# Fitting a minibinder to a bacterial universal stress protein

A tyrosine sits in a loop of this bacterial universal stress protein, with phenylalanines close by on either side. Our starting point is a 74-residue, three-helix minibinder modelled against that aromatic patch.

Target sequence: MIVVKNEEEGVMQVKKILVPIDFSENANRVIEYGAFAAKTFGAEMEAIFVAQTFQDYSEFFEPHMPIIQFEEDLVAGAKERMTTFLKENLDASVICKGVVLSGDISETIIEYVKQHHVDLVVMGTHGYKGLEKVLFGSIAEKVVKMSPCPVLTINPYR

Starting binder: DKVRRAIKGIFKFVRKLIKDFDEEEFAEFNHLLKELKKALKKDKFDILEALLKLLRFLRRVERRVRRRRRRRRR

Every structure and verdict here is computed, and no affinity has been measured.

The tyrosine is the target's Y57. With F54, F60, F61, F70 and L74, it forms a greasy surface bordered by charged residues such as E59, D73 and R81. The binder lays helix 3 along this surface, with helix 1 beside it and helix 2 near the target's L131. Each variant is made from the current lead, initially the starting binder, and compared with it. Substitutions always refer to the binder.

## Helix 3 and the flank of helix 2

The binder's L48 nestles among the target's F54, F70, D73 and L74. Does L48Y give the target a stronger partner?

Result: No, a far weaker one is predicted, and the variant cannot be placed reliably. A rigid ring tipped with a hydroxyl probably does not fit the space that leucine fills.

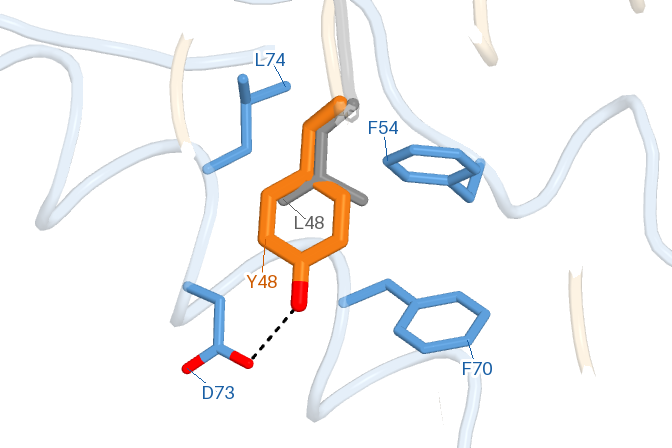
L48Y beside the target's F54, F70, D73 and L74, with the old side chain gray, the new one orange and target residues blue. These views use one predicted model apiece and draw its polar contacts as dashes; some don't hold up in repeat predictions, and the text doesn't count them.

The binder's E62 lies near a like charge, the target's E59. What is the binding consequence of E62R?

Result: Predicted binding is essentially unaltered. The arginine forms a salt bridge with E59, but the binder's R59 loses its hydrogen bond to the backbone of the target's D56. Gain and loss may cancel.

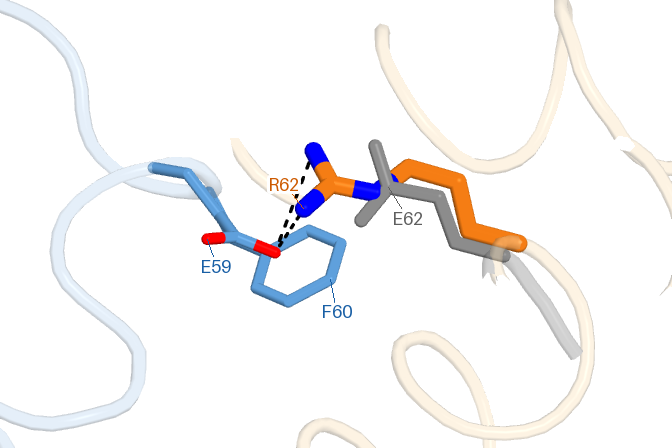
E62R with the target's E59 and F60.

The binder's L55 rests against the target's F54, Y57, F60 and F61, while its R59 lies on Y57 and F60 and hydrogen-bonds to the D56 backbone. Is L55Y with R59L harmful or helpful?

Result: Very harmful, by prediction, with no dependable bound arrangement. Tyrosine may crowd the aromatic cluster, and leucine cannot supply arginine's hydrogen bond, but the pair does not separate these effects.

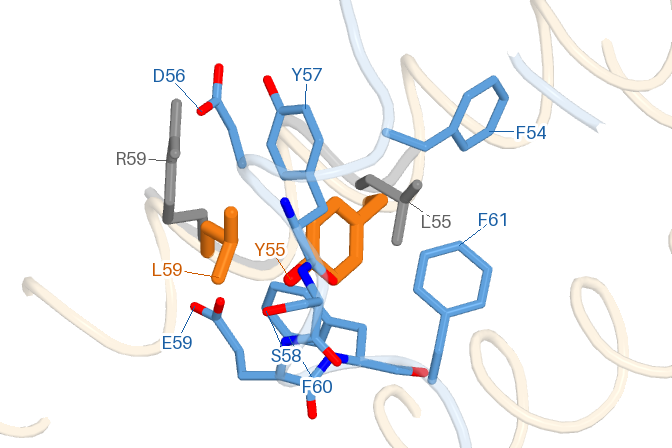
L55Y and R59L laid onto the earlier design's pose, with the target's F54, D56, Y57, F60 and F61.

The binder's E49 touches the target's L74, and its R56 touches L135. Does the variant with E49D and R56F bind less well than the current lead?

Result: No, about as well in the model. The shorter aspartate only grazes L74, phenylalanine keeps the L135 contact, and the binder's V3 loses touch with the target's F70. Both positions appear to allow some latitude.

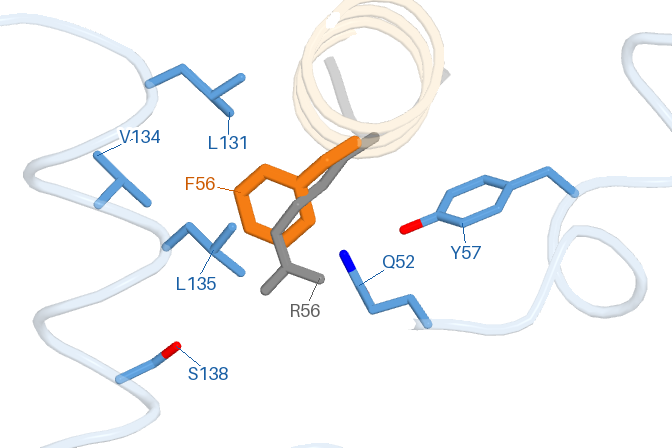
R56F with the target's Q52, Y57, L131 and L135.

On helix 2, the binder's E35 has no lasting contact with the target. Does E35R make a stronger partner?

Result: No, an equivalent one is predicted. The arginine brushes the target's Y128, while the binder's F13 slips off the target's E59. This position probably lies too far out for its charge to matter much.

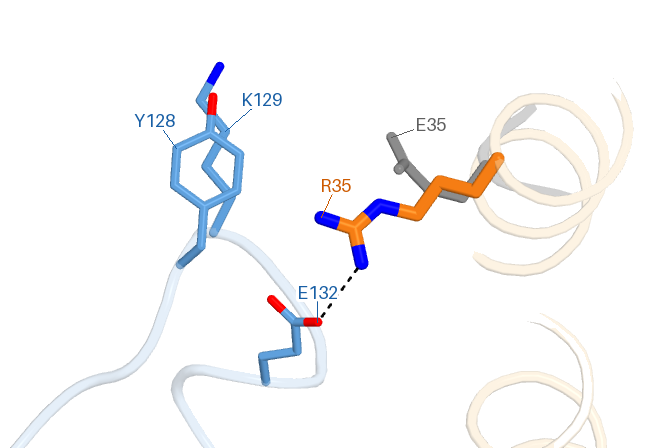
E35R near the target's Y128, K129 and E132.

## Around F70, the aromatic loop and L131

The binder's V3 leans on the target's F70, and its K53 forms a salt bridge with E132. What do V3L and K53R together do to binding?

Result: Predicted binding is enhanced, and this variant becomes the current lead. L3 stays on F70, while R53 gives up the salt bridge and finds no regular partner. The larger leucine may cover the ring better, but the contacts do not clearly explain the gain, and neither substitution is tested alone.

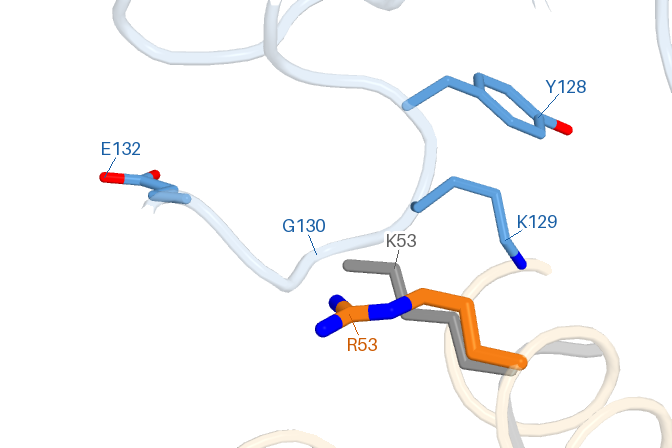
K53R near the target's Y128, K129, G130 and E132.

Return to the binder's L55, surrounded by the target's F54, Y57, F60 and F61. Is L55F harmful or helpful?

Result: Severely harmful, the prediction says, and no convincing complex emerges. Phenylalanine is hydrophobic like leucine, so the trouble is probably size and shape. Aromatic neighbours do not guarantee room for another ring.

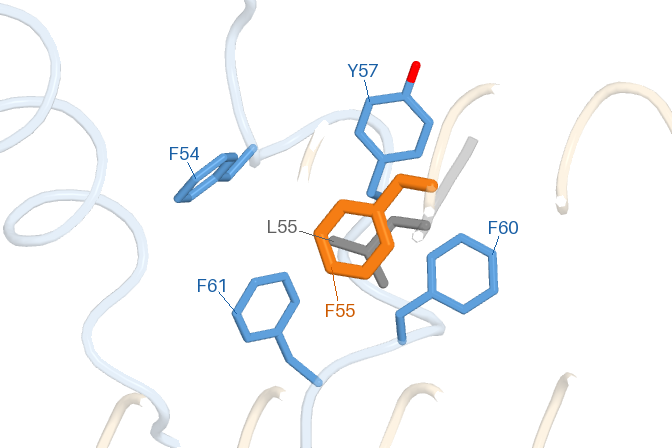
L55F among the target's F54, Y57, F60 and F61.

The binder's E28 just reaches the target's L131. Does the E28S variant bind less well?

Result: No, it is expected to bind about as well. Serine settles against L131, and the binder's R60 gains a salt bridge with the target's E132. Such peripheral contacts seem to add little.

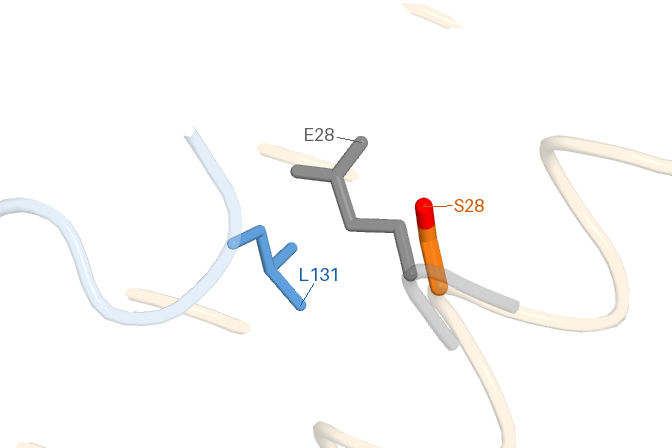
E28S next to the target's L131.

## From Q52 to R81 on the target

The binder's L48 meets the target's F54, F70, D73 and L74, and its L55 meets F54, Y57, F60 and F61. Do L48I and L55I together make a stronger partner?

Result: No, a much weaker one is predicted, with its placement left uncertain. Isoleucine matches leucine in size but branches next to the backbone, which may spoil the fit or strain the helix. Either position, or both, could be responsible.

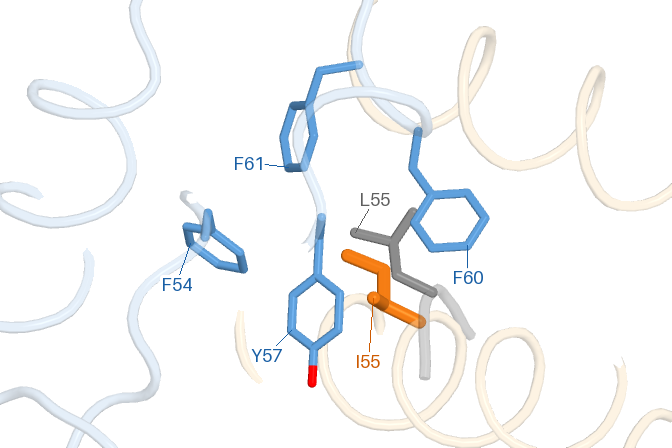
L55I with the target's F54, Y57, F60 and F61.

The binder's L52 lies against the target's Q52, F54 and Y57, and in the current lead its R56 hydrogen-bonds to Q52. What follows from L52W with R56I?

Result: Predicted binding is greatly reduced, and the model settles on no trustworthy complex. Isoleucine cannot make that hydrogen bond, but position 56 has already accepted a nonpolar residue. Suspicion therefore falls on the bulky tryptophan, though it is not tested alone.

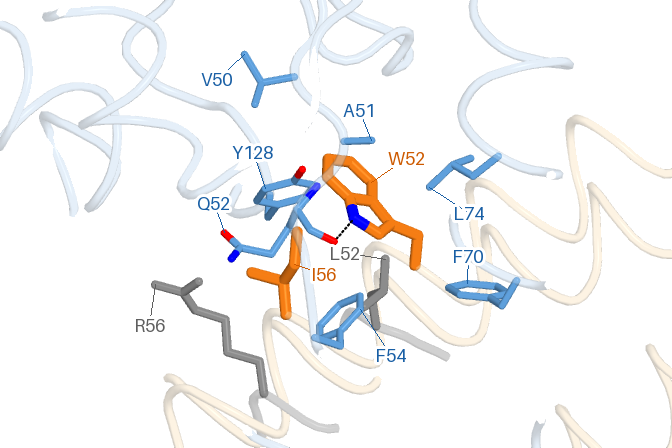
L52W and R56I with the target's Q52, F54, F70, L74 and Y128.

The binder's K2 now only skims the target's M65, P66 and F70, while R56 has its bond to the target's Q52. Is K2L with R56K harmful or helpful?

Result: Neither, apparently, in the computed comparison. L2 sits more fully on those residues and reaches the target's Q69, and K56 lies against Y57. Extra contact at the tip of helix 1 may be worth little, or may be offset by the other substitution.

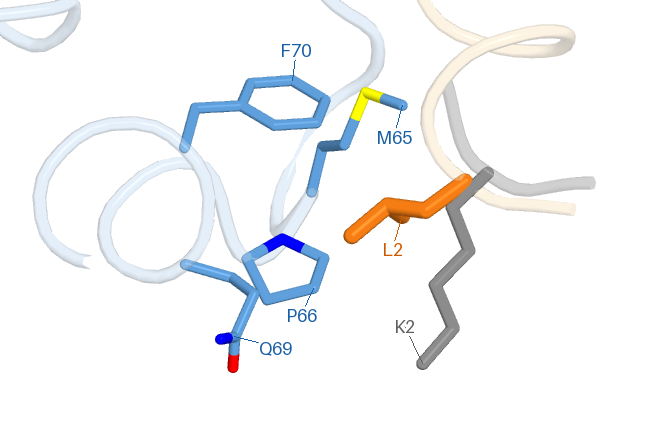
K2L with the target's M65, P66, Q69 and F70.

The binder's loop residue D43 pairs with the target's R81, and its R59 engages Y57, F60 and the D56 backbone. Does the variant with D43E and R59A bind less well?

Result: Yes, far less well by prediction, and its position on the target is unresolved. Glutamate keeps the charge but lengthens the reach, whereas alanine removes both a long chain and a hydrogen-bond donor. The loss of arginine seems the likelier cause, although this pair cannot prove it.

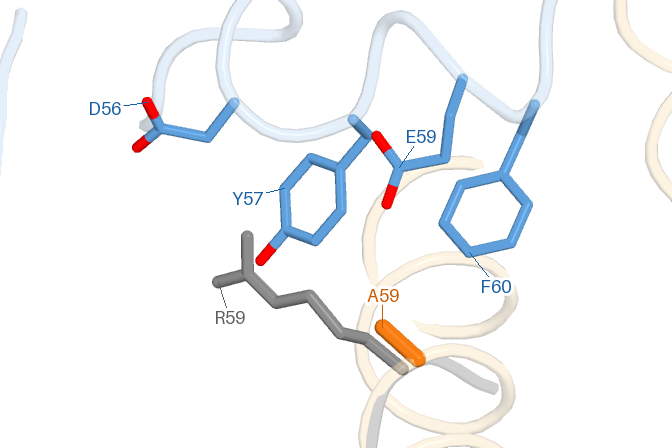
R59A laid onto the earlier design's pose, with the target's D56, Y57, E59 and F60.

The binder's small A6 tucks against the target's F61, M65 and F70, and its L48 against F54, F70, D73 and L74. Do A6F and L48A yield a stronger partner?

Result: No, a far weaker one is expected, with no credible docking. Phenylalanine may overfill one space while alanine leaves the other hollow. Bulk added in one place need not replace bulk removed from another.

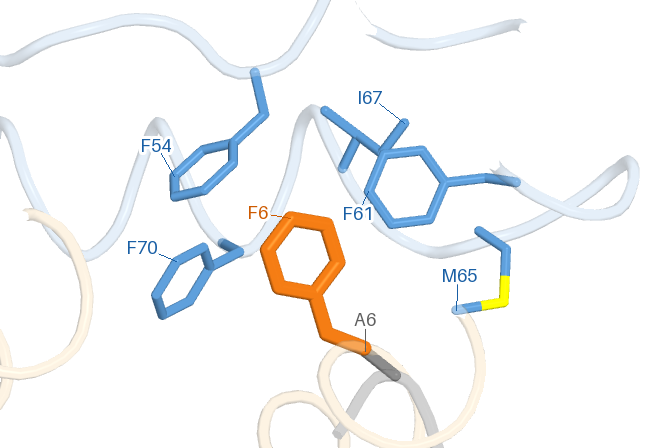
A6F with the target's F54, F61, M65, I67 and F70.

Consider again the binder's L55, amid the target's F54, Y57, F60 and F61. What is the binding consequence of L55G?

Result: Predicted binding is sharply reduced, and the variant cannot be located with any assurance. Glycine presumably empties the pocket and loosens the helix. With larger and differently branched residues also faring badly, leucine's particular shape seems to matter.

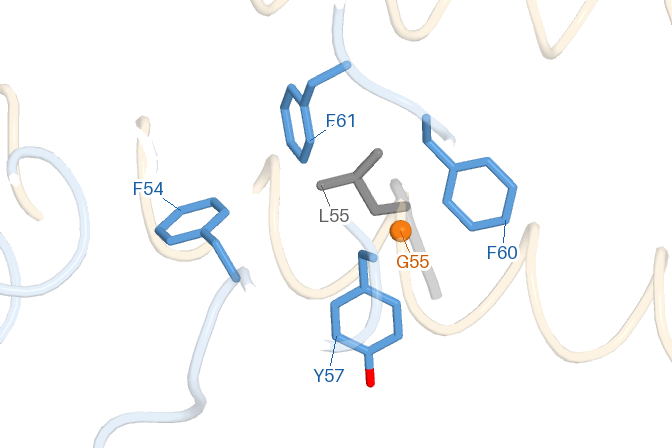
L55G with the target's F54, Y57, F60 and F61.

## The rim of the aromatic patch and the outer surface

The binder's R56 still hydrogen-bonds to the target's Q52. Is R56N harmful or helpful?

Result: Neither, as far as the prediction can tell. Asparagine touches the target's Y57 and hydrogen-bonds to it instead. Position 56 appears to have several workable partners and no strict need for a positive charge.

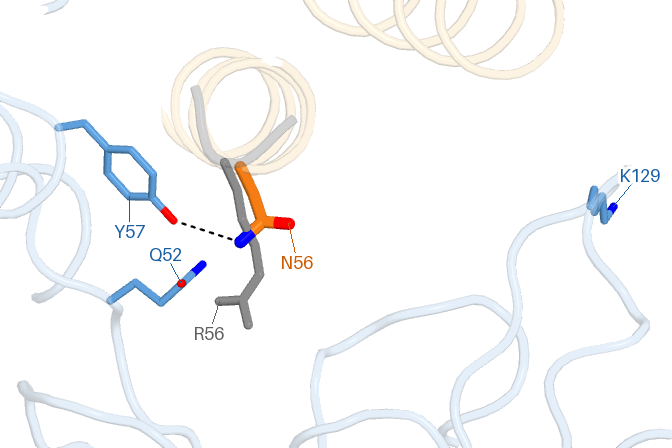
R56N with the target's Q52, Y57 and K129.

The binder's E49 holds its acidic side chain against the target's L74. Does the E49M variant bind less well?

Result: No, it is predicted to bind better and becomes the current lead. Methionine keeps L74 and reaches the target's F49, which the binder's F45 lets go. The binder's H31 also meets the target's Y128, and its R53 hydrogen-bonds to the backbone of the target's D22. A flexible, nonpolar chain probably suits this greasy spot better than either glutamate or aspartate.

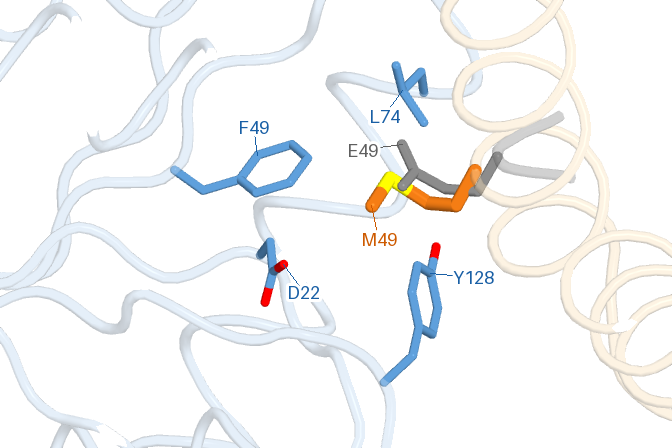
E49M with the target's D22, F49, L74 and Y128.

The binder's R56 now lightly touches the target's Q52, Y57, I105 and I139. Its R59 holds Y57, F60 and the D56 backbone, and also forms a salt bridge with the target's E59. Do R56K and R59K make a stronger partner?

Result: Yes, a stronger one is predicted, and it takes over as the current lead. K56 rests on Y57 and K59 retains the arginine's interactions, while the binder's new H31 and R53 contacts disappear. The contacts do not account for the gain. R56K made no clear difference alongside K2L, but that was in a different background, so the credit stays with the pair.

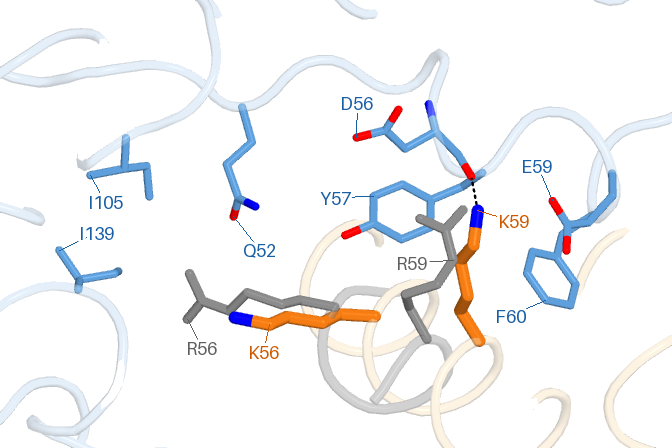
R56K and R59K with the target's Q52, D56, Y57, E59 and F60.

The binder's E62 remains close to the target's negative E59. What does E62L do to binding?

Result: Modelled binding is about unaltered. Leucine meets the target's F60, and the salt bridge to E59 passes from the binder's K59 to its R66. Neither reversing nor removing the charge at 62 helps, which suggests that the repulsion costs little.

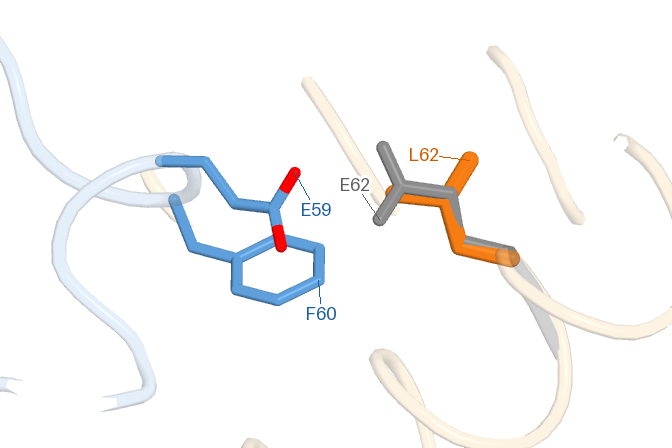
E62L with the target's E59 and F60.

Neither K8 nor R71 of the binder keeps up any contact with the target. Is K8D with R71A harmful or helpful?

Result: Neither, apparently, since predicted binding holds level. The new residues also stay clear of the target, which probably explains why the shift in charge matters so little.

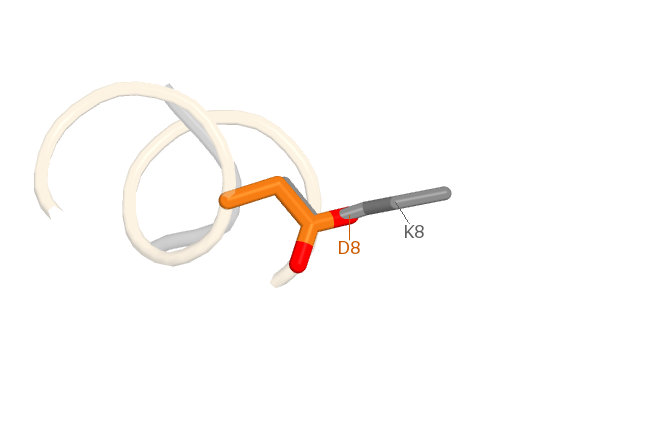
K8D, with no target residue near enough to be drawn.

## The whole interface

The best design carries V3L, E49M, K53R, R56K and R59K. It is predicted to bind far better than the starting binder, and its interface is modelled with confidence.

Final binder: DKLRRAIKGIFKFVRKLIKDFDEEEFAEFNHLLKELKKALKKDKFDILMALLRLLKFLKRVERRVRRRRRRRRR

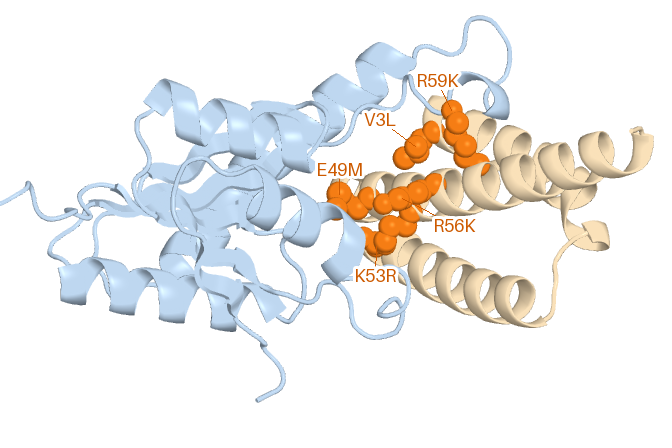
The whole final complex, with the target pale blue, the binder pale orange and the side chains that differ from the start as orange spheres.

So what does this target want? The predictions favor a closely fitted row of leucines on the binder's helix 3: L48 against the target's F54, F70 and L74, L52 against Q52, F54 and Y57, and L55 within the aromatic cluster. The evidence is firmest at 48 and 55, where single substitutions are very costly. Beside them, the predictions favor methionine at binder position 49, reaching the target's F49 and L74. At binder position 59 they favor a long, positive side chain that can lie on Y57 and F60 and bond to the D56 backbone.

The model also keeps the binder's F45 in a pocket lined by the target's F23, F49, L74 and A78, with the binder's D43 and D46 paired to R81 and its K44 to D73. Helix 1 adds L3, a small A6, I10 and F13 along the target's F70, F61 and F60. None of these residues is tested on its own. Binder positions 2, 8, 28, 35, 56, 62 and 71 appear more permissive, and extra salt bridges at the margins bring no clear predicted gain.

What the predictions disfavor is disturbing the core fit: rings, smaller residues or isoleucine in place of the central leucines, and, less certainly, bulk at binder position 6 or a nonpolar residue at 59.